Editing a minibinder against a Flavobacterium lipocalin-like domain-containing protein

Target sequence: MKKLGILLMLILSMVSCSNDKDEKNTAVDYYGTWQLTVMNRNKNPAANSISVLEWQEAYILTPNGTFSKIRVKDGKTTKESGTFVMNKTLEQTQFELTYATQNEIIGSCNSNLKENLYIIHSVGKLFSTWGNCDGPLLTYERMIY

Starting binder sequence: SALEQIEAARERLRERERASIEEYERRFRELDAAGGAGTEEGRRRRRDLYLMYEQMLGIFAFQFAVLDHFEEMAREAERAAQ

Modelled complex:
Amino acid sequence: MKKLGILLMLILSMVSCSNDKDEKNTAVDYYGTWQLTVMNRNKNPAANSISVLEWQEAYILTPNGTFSKIRVKDGKTTKESGTFVMNKTLEQTQFELTYATQNEIIGSCNSNLKENLYIIHSVGKLFSTWGNCDGPLLTYERMIY
Amino acid sequence: SALEQIEAARERLRERERASIEEYERRFRELDAAGGAGTEEGRRRRRDLYLMYEQMLGIFAFQFAVLDHFEEMAREAERAAQ
């Protein structure tokens, strides 16, 4: 019980940072809530086209190496979870998510319970790799509460 | 406590939503004042702005729902500790 409360406080504290201008502490972890803000199904969209979200969605990445994914589509809420591993390079942080069970919200072209995401450090947004095959181009932003 | 932090986050979220609504209201007023309703390009710009506005509201609504979920978990944890 206290571990859950501590975990929630850590997650909220990380996303509640009101000053991200501290460049001396730019060794930023990427835990927290990442919400879907851009979806494009067209691989070559017009430069000024409006992104239309067909569903609402977020990843919750926690320091203990677990994640949750929440999607709301057509009034239906789906919640799934699993574990992730992280690989950090100079330019990117890459995530390999492994879901606990097969489900409808895994964003990949493979049926192996895996999903790959990445953050481009210079942009500070999270991207799905599902668009590299037949999936939509998905971009997530870290939510500040 | 976790519940106190969740409520503080909810208040900051309300303020950010209000500021975003005010910004869209300003953009609508500017678009309307420019007389764009009389041209197809202006009408298209207004439809796009409205779509963006509706998506912004949906994004905030979802964020509030995530905080509600965290609150439910925190309250269940408190009840289980009794």

Every structure and outcome here reflects a computed view of the interface, not a laboratory measurement.

Is predicted binding to the target enhanced by the M73K variant? No, it is essentially unaltered. On the binder's second helix, M73 rests against target L4, which lysine only grazes. That hydrophobic contact seems to matter little, and the starting design stays.

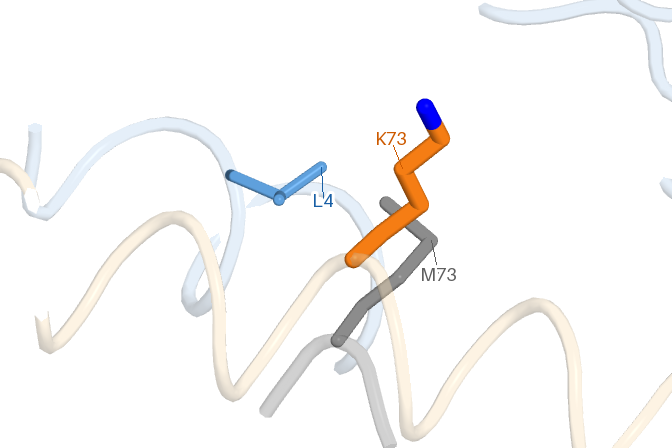
M73K beside target L4, with the old side chain in gray, the new one in orange and target residues in blue. Here and below, any dashes link polar atoms that lie close in one sampled model; the text follows the consensus of the predictions, so the two can differ.

Would A9Y, R16M and I59T together leave the binder binding any differently? Yes, far more weakly in the prediction. On the first helix, A9 and R16 lie against target Y145, and R16 hydrogen-bonds to the backbone of target I144. On the second, I59 meets target L53 and bonds through its backbone to target Q35. The variant cannot be placed reliably on the target, so no single edit can be blamed, and all are dropped.

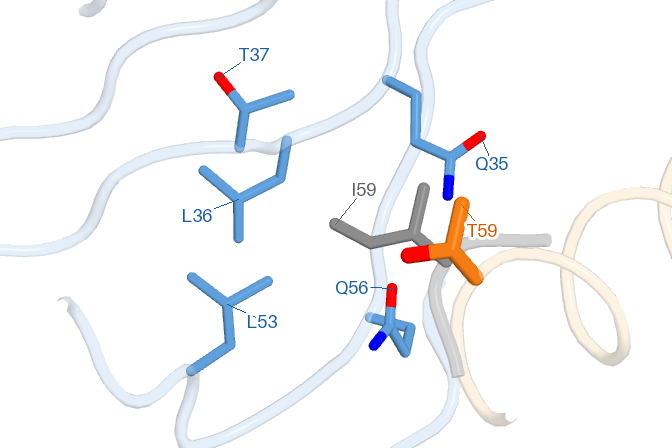
I59T among target Q35, T37 and L53.

Does Q5L make this a weaker binder of the target? No, predicted binding is about unchanged. In the first helix, Q5 touches target M9, whereas leucine meets target I11 and L12. Other hydrophobic contacts are both gained and lost, perhaps an even trade, and the edit is not kept.

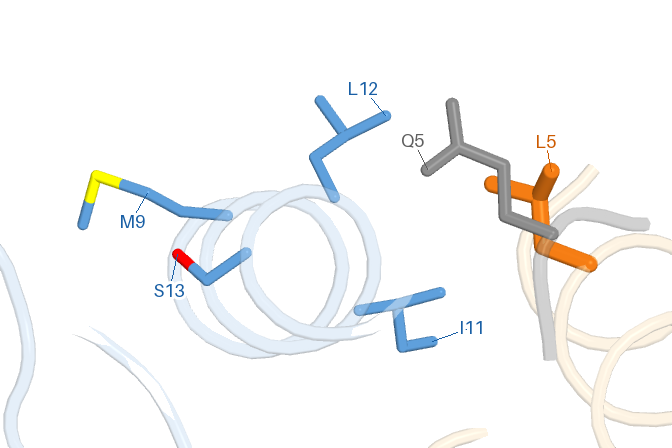
Q5L near target M9, I11 and L12.

What effect does H69R have on affinity for the target? Predicted affinity decreases sharply. H69, in the second helix, lies against target K79 and hydrogen-bonds to it. Arginine would bring a positive charge close to that lysine, but repulsion is only an inference, since the variant has no dependable bound structure. H69 stays.

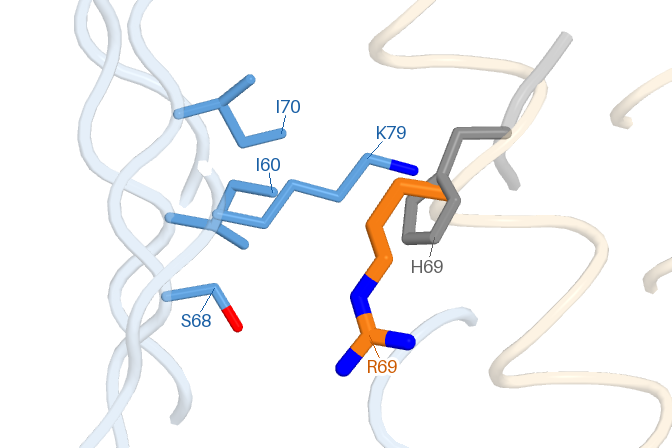
H69R with target I60, S68, I70 and K79.

Would ordering F62M give me a better binder than I have now? Yes, a far better one is predicted. In the middle of the second helix, methionine touches the same target residues as phenylalanine: Q35, Q56, E57, A58, I70 and V72. Its flexible chain may let the helix settle better on these strands, as binder V66, L67 and F70 gain contacts with target T33, M143 and Y145, respectively. This becomes the best design so far.

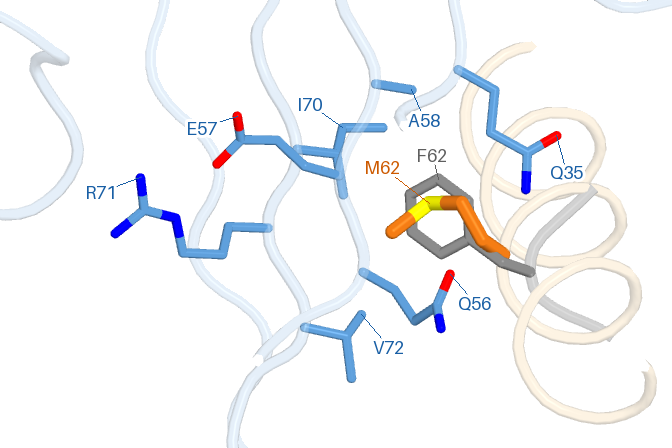
F62M against target Q35, Q56, E57, A58, I70 and V72.

Is predicted binding enhanced by the Q55Y variant? Yes, it is enhanced. Q55, on the second helix, touches target V52 and L53 and hydrogen-bonds to the latter's backbone. Tyrosine instead bonds to the backbone of target T37 and lies against target T37, S51 and L53 as the binder shifts. The ring probably offers both a broad surface for the loop and the reach to place a hydroxyl at the strand. Q55Y is carried forward.

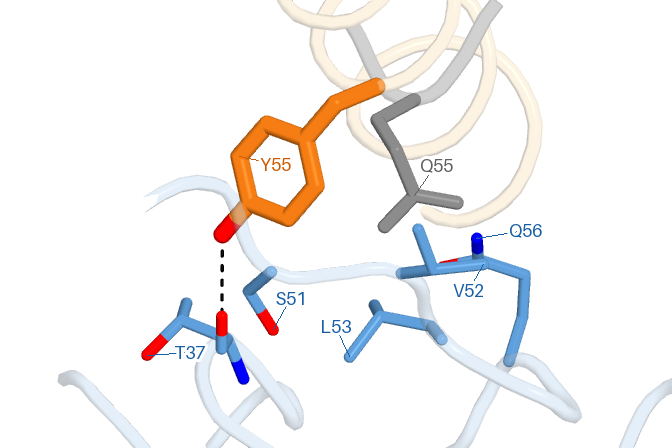
Q55Y with target T37, S51, V52 and L53.

Would Q63N bind any differently from the best design so far? Yes, it is predicted to bind far more weakly. Q63, in the second helix, hydrogen-bonds to target Q35 and touches target M143. Asparagine, one carbon shorter, hardly reaches either. The binder shifts, and its R16 and Y55 lose their bonds to the target backbone, suggesting that the link to Q35 helps hold it in place. Q63 stays.

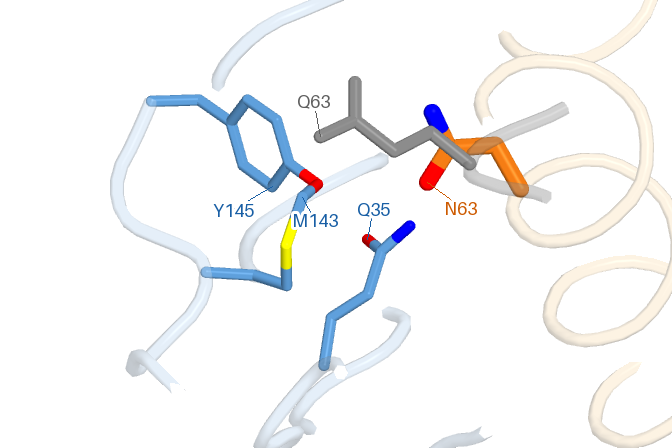
Q63N beside target Q35, M143 and Y145.

Does Q63S make this a weaker binder? No, computed binding is about the same. Serine keeps the hydrogen bond to target Q35 and touches target Y145 instead of M143. Since serine is smaller than asparagine, the bond appears to matter more here than side-chain length. With no gain, the edit is set aside.

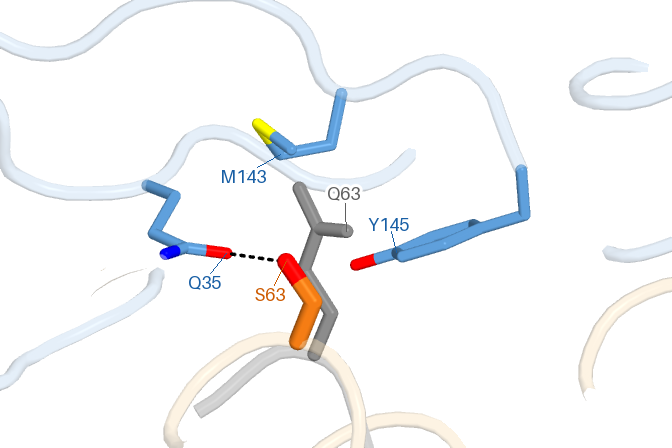
Q63S beside target Q35, M143 and Y145.

How does I59T alone affect affinity? Predicted affinity falls steeply. Threonine preserves the backbone hydrogen bond to target Q35 but loses isoleucine's close fit against that residue, and binder Q63 loses its own bond to Q35. The larger hydrophobic side chain may support this polar pairing, and I59 is retained.

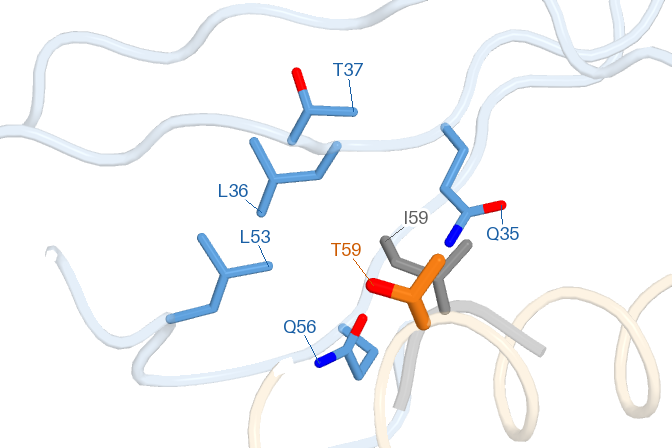
I59T with target Q35, L36, T37, L53 and Q56.

Would ordering R47H, Y55N and Q63N together give me a better binder? No, a far worse one is expected. Binder position 47 has no lasting target contact either way. N55 trades the bond to target T37 for one to target Q56, N63 scarcely reaches target Q35, and the shifted binder also loses the hold of I59 on Q35. Q63N does comparable harm alone, so the cost of the other edits is unclear. None is kept.

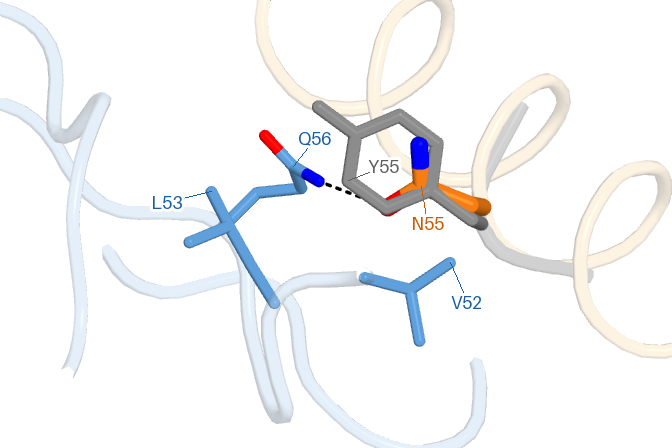
Y55N near target V52, L53 and Q56, with the old binder laid onto the new pose.

Is predicted binding enhanced by the variant with S1G, A65V and M73Q? Yes, it is enhanced. None of these positions steadily touches the target beforehand, and afterwards only V65 does, reaching from the second helix to target V72. The binder shifts, and its M62 leaves target Q35. The new hydrophobic contact is a plausible cause, but no variant isolates it. All three edits join the best design so far.

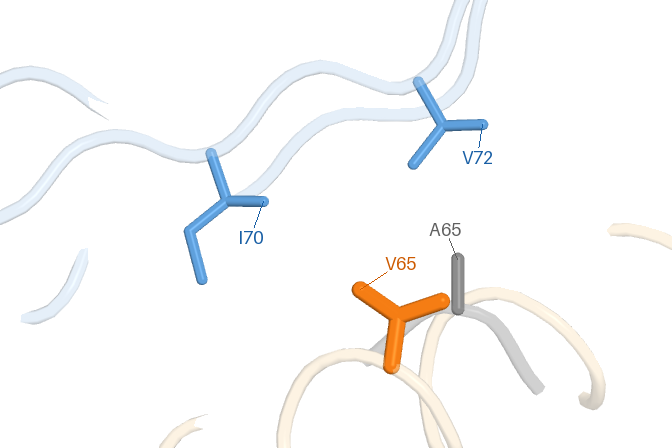
A65V next to target I70 and V72.

Would D48E, Y55E and E72D leave the binder binding any differently? Yes, more weakly, as modelled. Along the second helix, E48 still meets target I50, and E55 still meets target L53 but lacks the bond to target T37. The shorter D72 gives up a salt bridge with target K79. Either loss could explain the decline, and the edits are dropped.

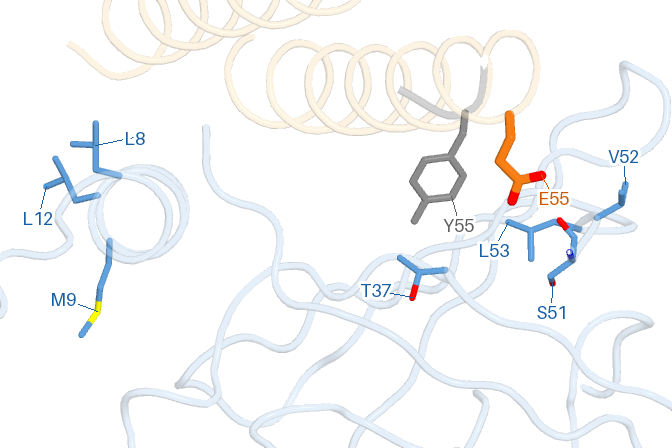
Y55E with target T37, S51, V52 and L53.

Do Y55V, L67G and E72W make this a weaker binder? Yes, much weaker by prediction. V55 loses the bond to target T37 and only brushes target S51. Glycine removes the side chain that L67 lays against target M143 and Y145, and may also loosen the second helix. W72 cannot form the salt bridge with target K79. These losses cannot be weighed separately, and none of the edits is kept.

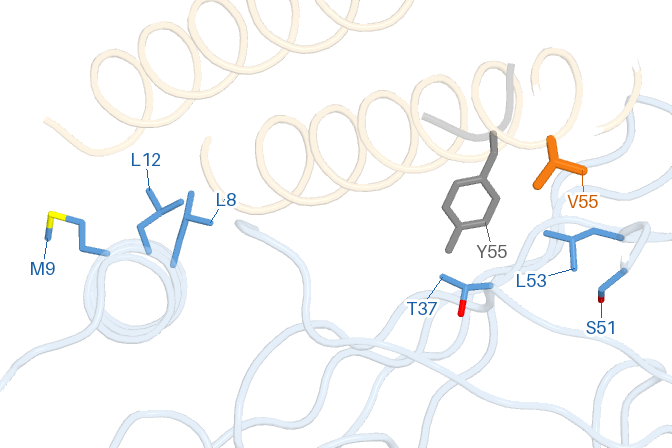
Y55V with target T37, S51 and L53.

What does L67F do to affinity? It has no discernible effect on predicted affinity. Although the binder shifts, phenylalanine covers target M143 and Y145 as leucine does. This patch seems to accept either hydrophobic side chain, and L67 stays.

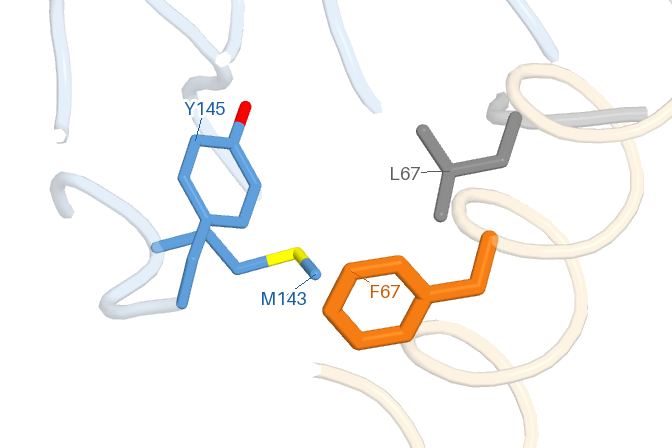
L67F against target M143 and Y145.

Would ordering R12M, R27E and E72V give me a better binder than I have now? No, a worse one is predicted. In the first helix, M12 touches target Y145 but lacks arginine's hydrogen bond to its backbone, while position 27 makes no lasting contact. V72 loses the salt bridge with target K79, and the binder shifts. Replacing polar links with hydrophobic side chains is a likely cause, though no edit is isolated. The variant is discarded.

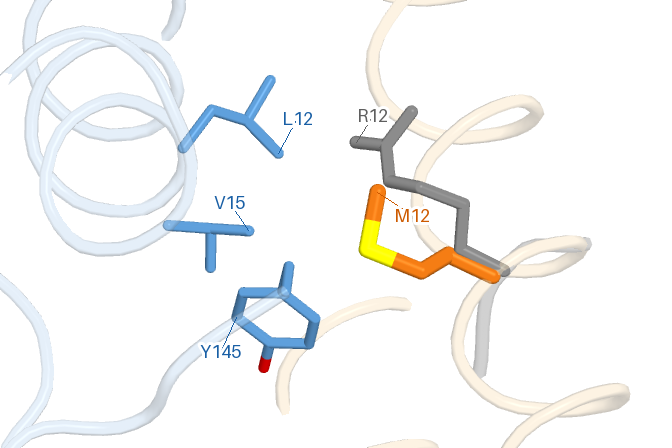
R12M near target L12, V15 and Y145, with the old binder laid onto the new pose.

Is predicted binding enhanced by the R44W variant? No, it is essentially unaltered. Neither side chain at this second-helix position steadily engages the target, which probably explains the tolerance. Binder F70 gains a contact with target I11 to no evident benefit, and R44 stays.

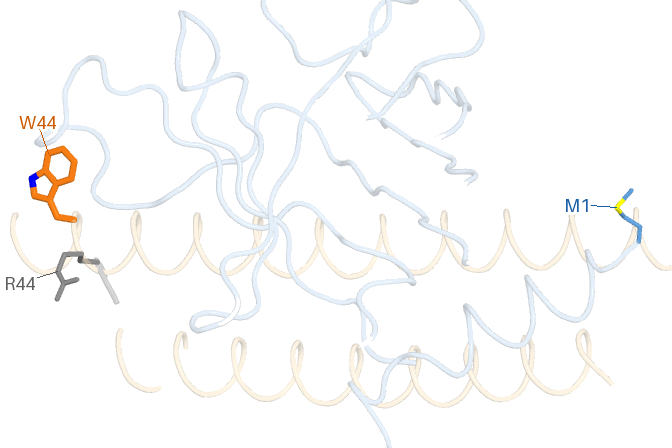
R44W with target M1.

The best design overall carries S1G, Q55Y, F62M, A65V and M73Q. It is predicted to bind far better than the starting design, and its interface is modelled with confidence.

Final binder sequence: GALEQIEAARERLRERERASIEEYERRFRELDAAGGAGTEEGRRRRRDLYLMYEYMLGIFAMQFVVLDHFEEQAREAERAAQ

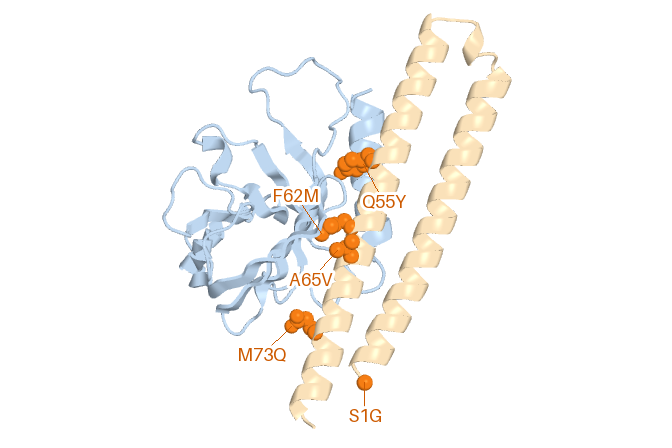
The whole final complex, with the target in pale blue, the binder in pale orange and the side chains that differ from the start as orange spheres.

The predictions favor a binder whose second helix lies across the target's strands and holds on to target Q35. That calls for isoleucine at binder position 59 and a side chain at 63 that makes the hydrogen bond, as glutamine and serine do. Flexible methionine is preferred to phenylalanine at 62, and tyrosine at 55 reaches the backbone of target T37. Leucine or phenylalanine suits 67, over target M143 and Y145, and histidine suits 69, beside target K79. On the less direct evidence of combined edits, the predictions also favor valine at 65 against target V72, glutamate at 72 paired with target K79, and arginine at 12 bonding to the backbone of target Y145.

The edits tried at binder positions 5 and 44, and lysine at 73, make little predicted difference. The choices to avoid are threonine at 59, asparagine at 63 and arginine at 69, along with combinations that strip away the tyrosine at 55 or the salt bridge at 72.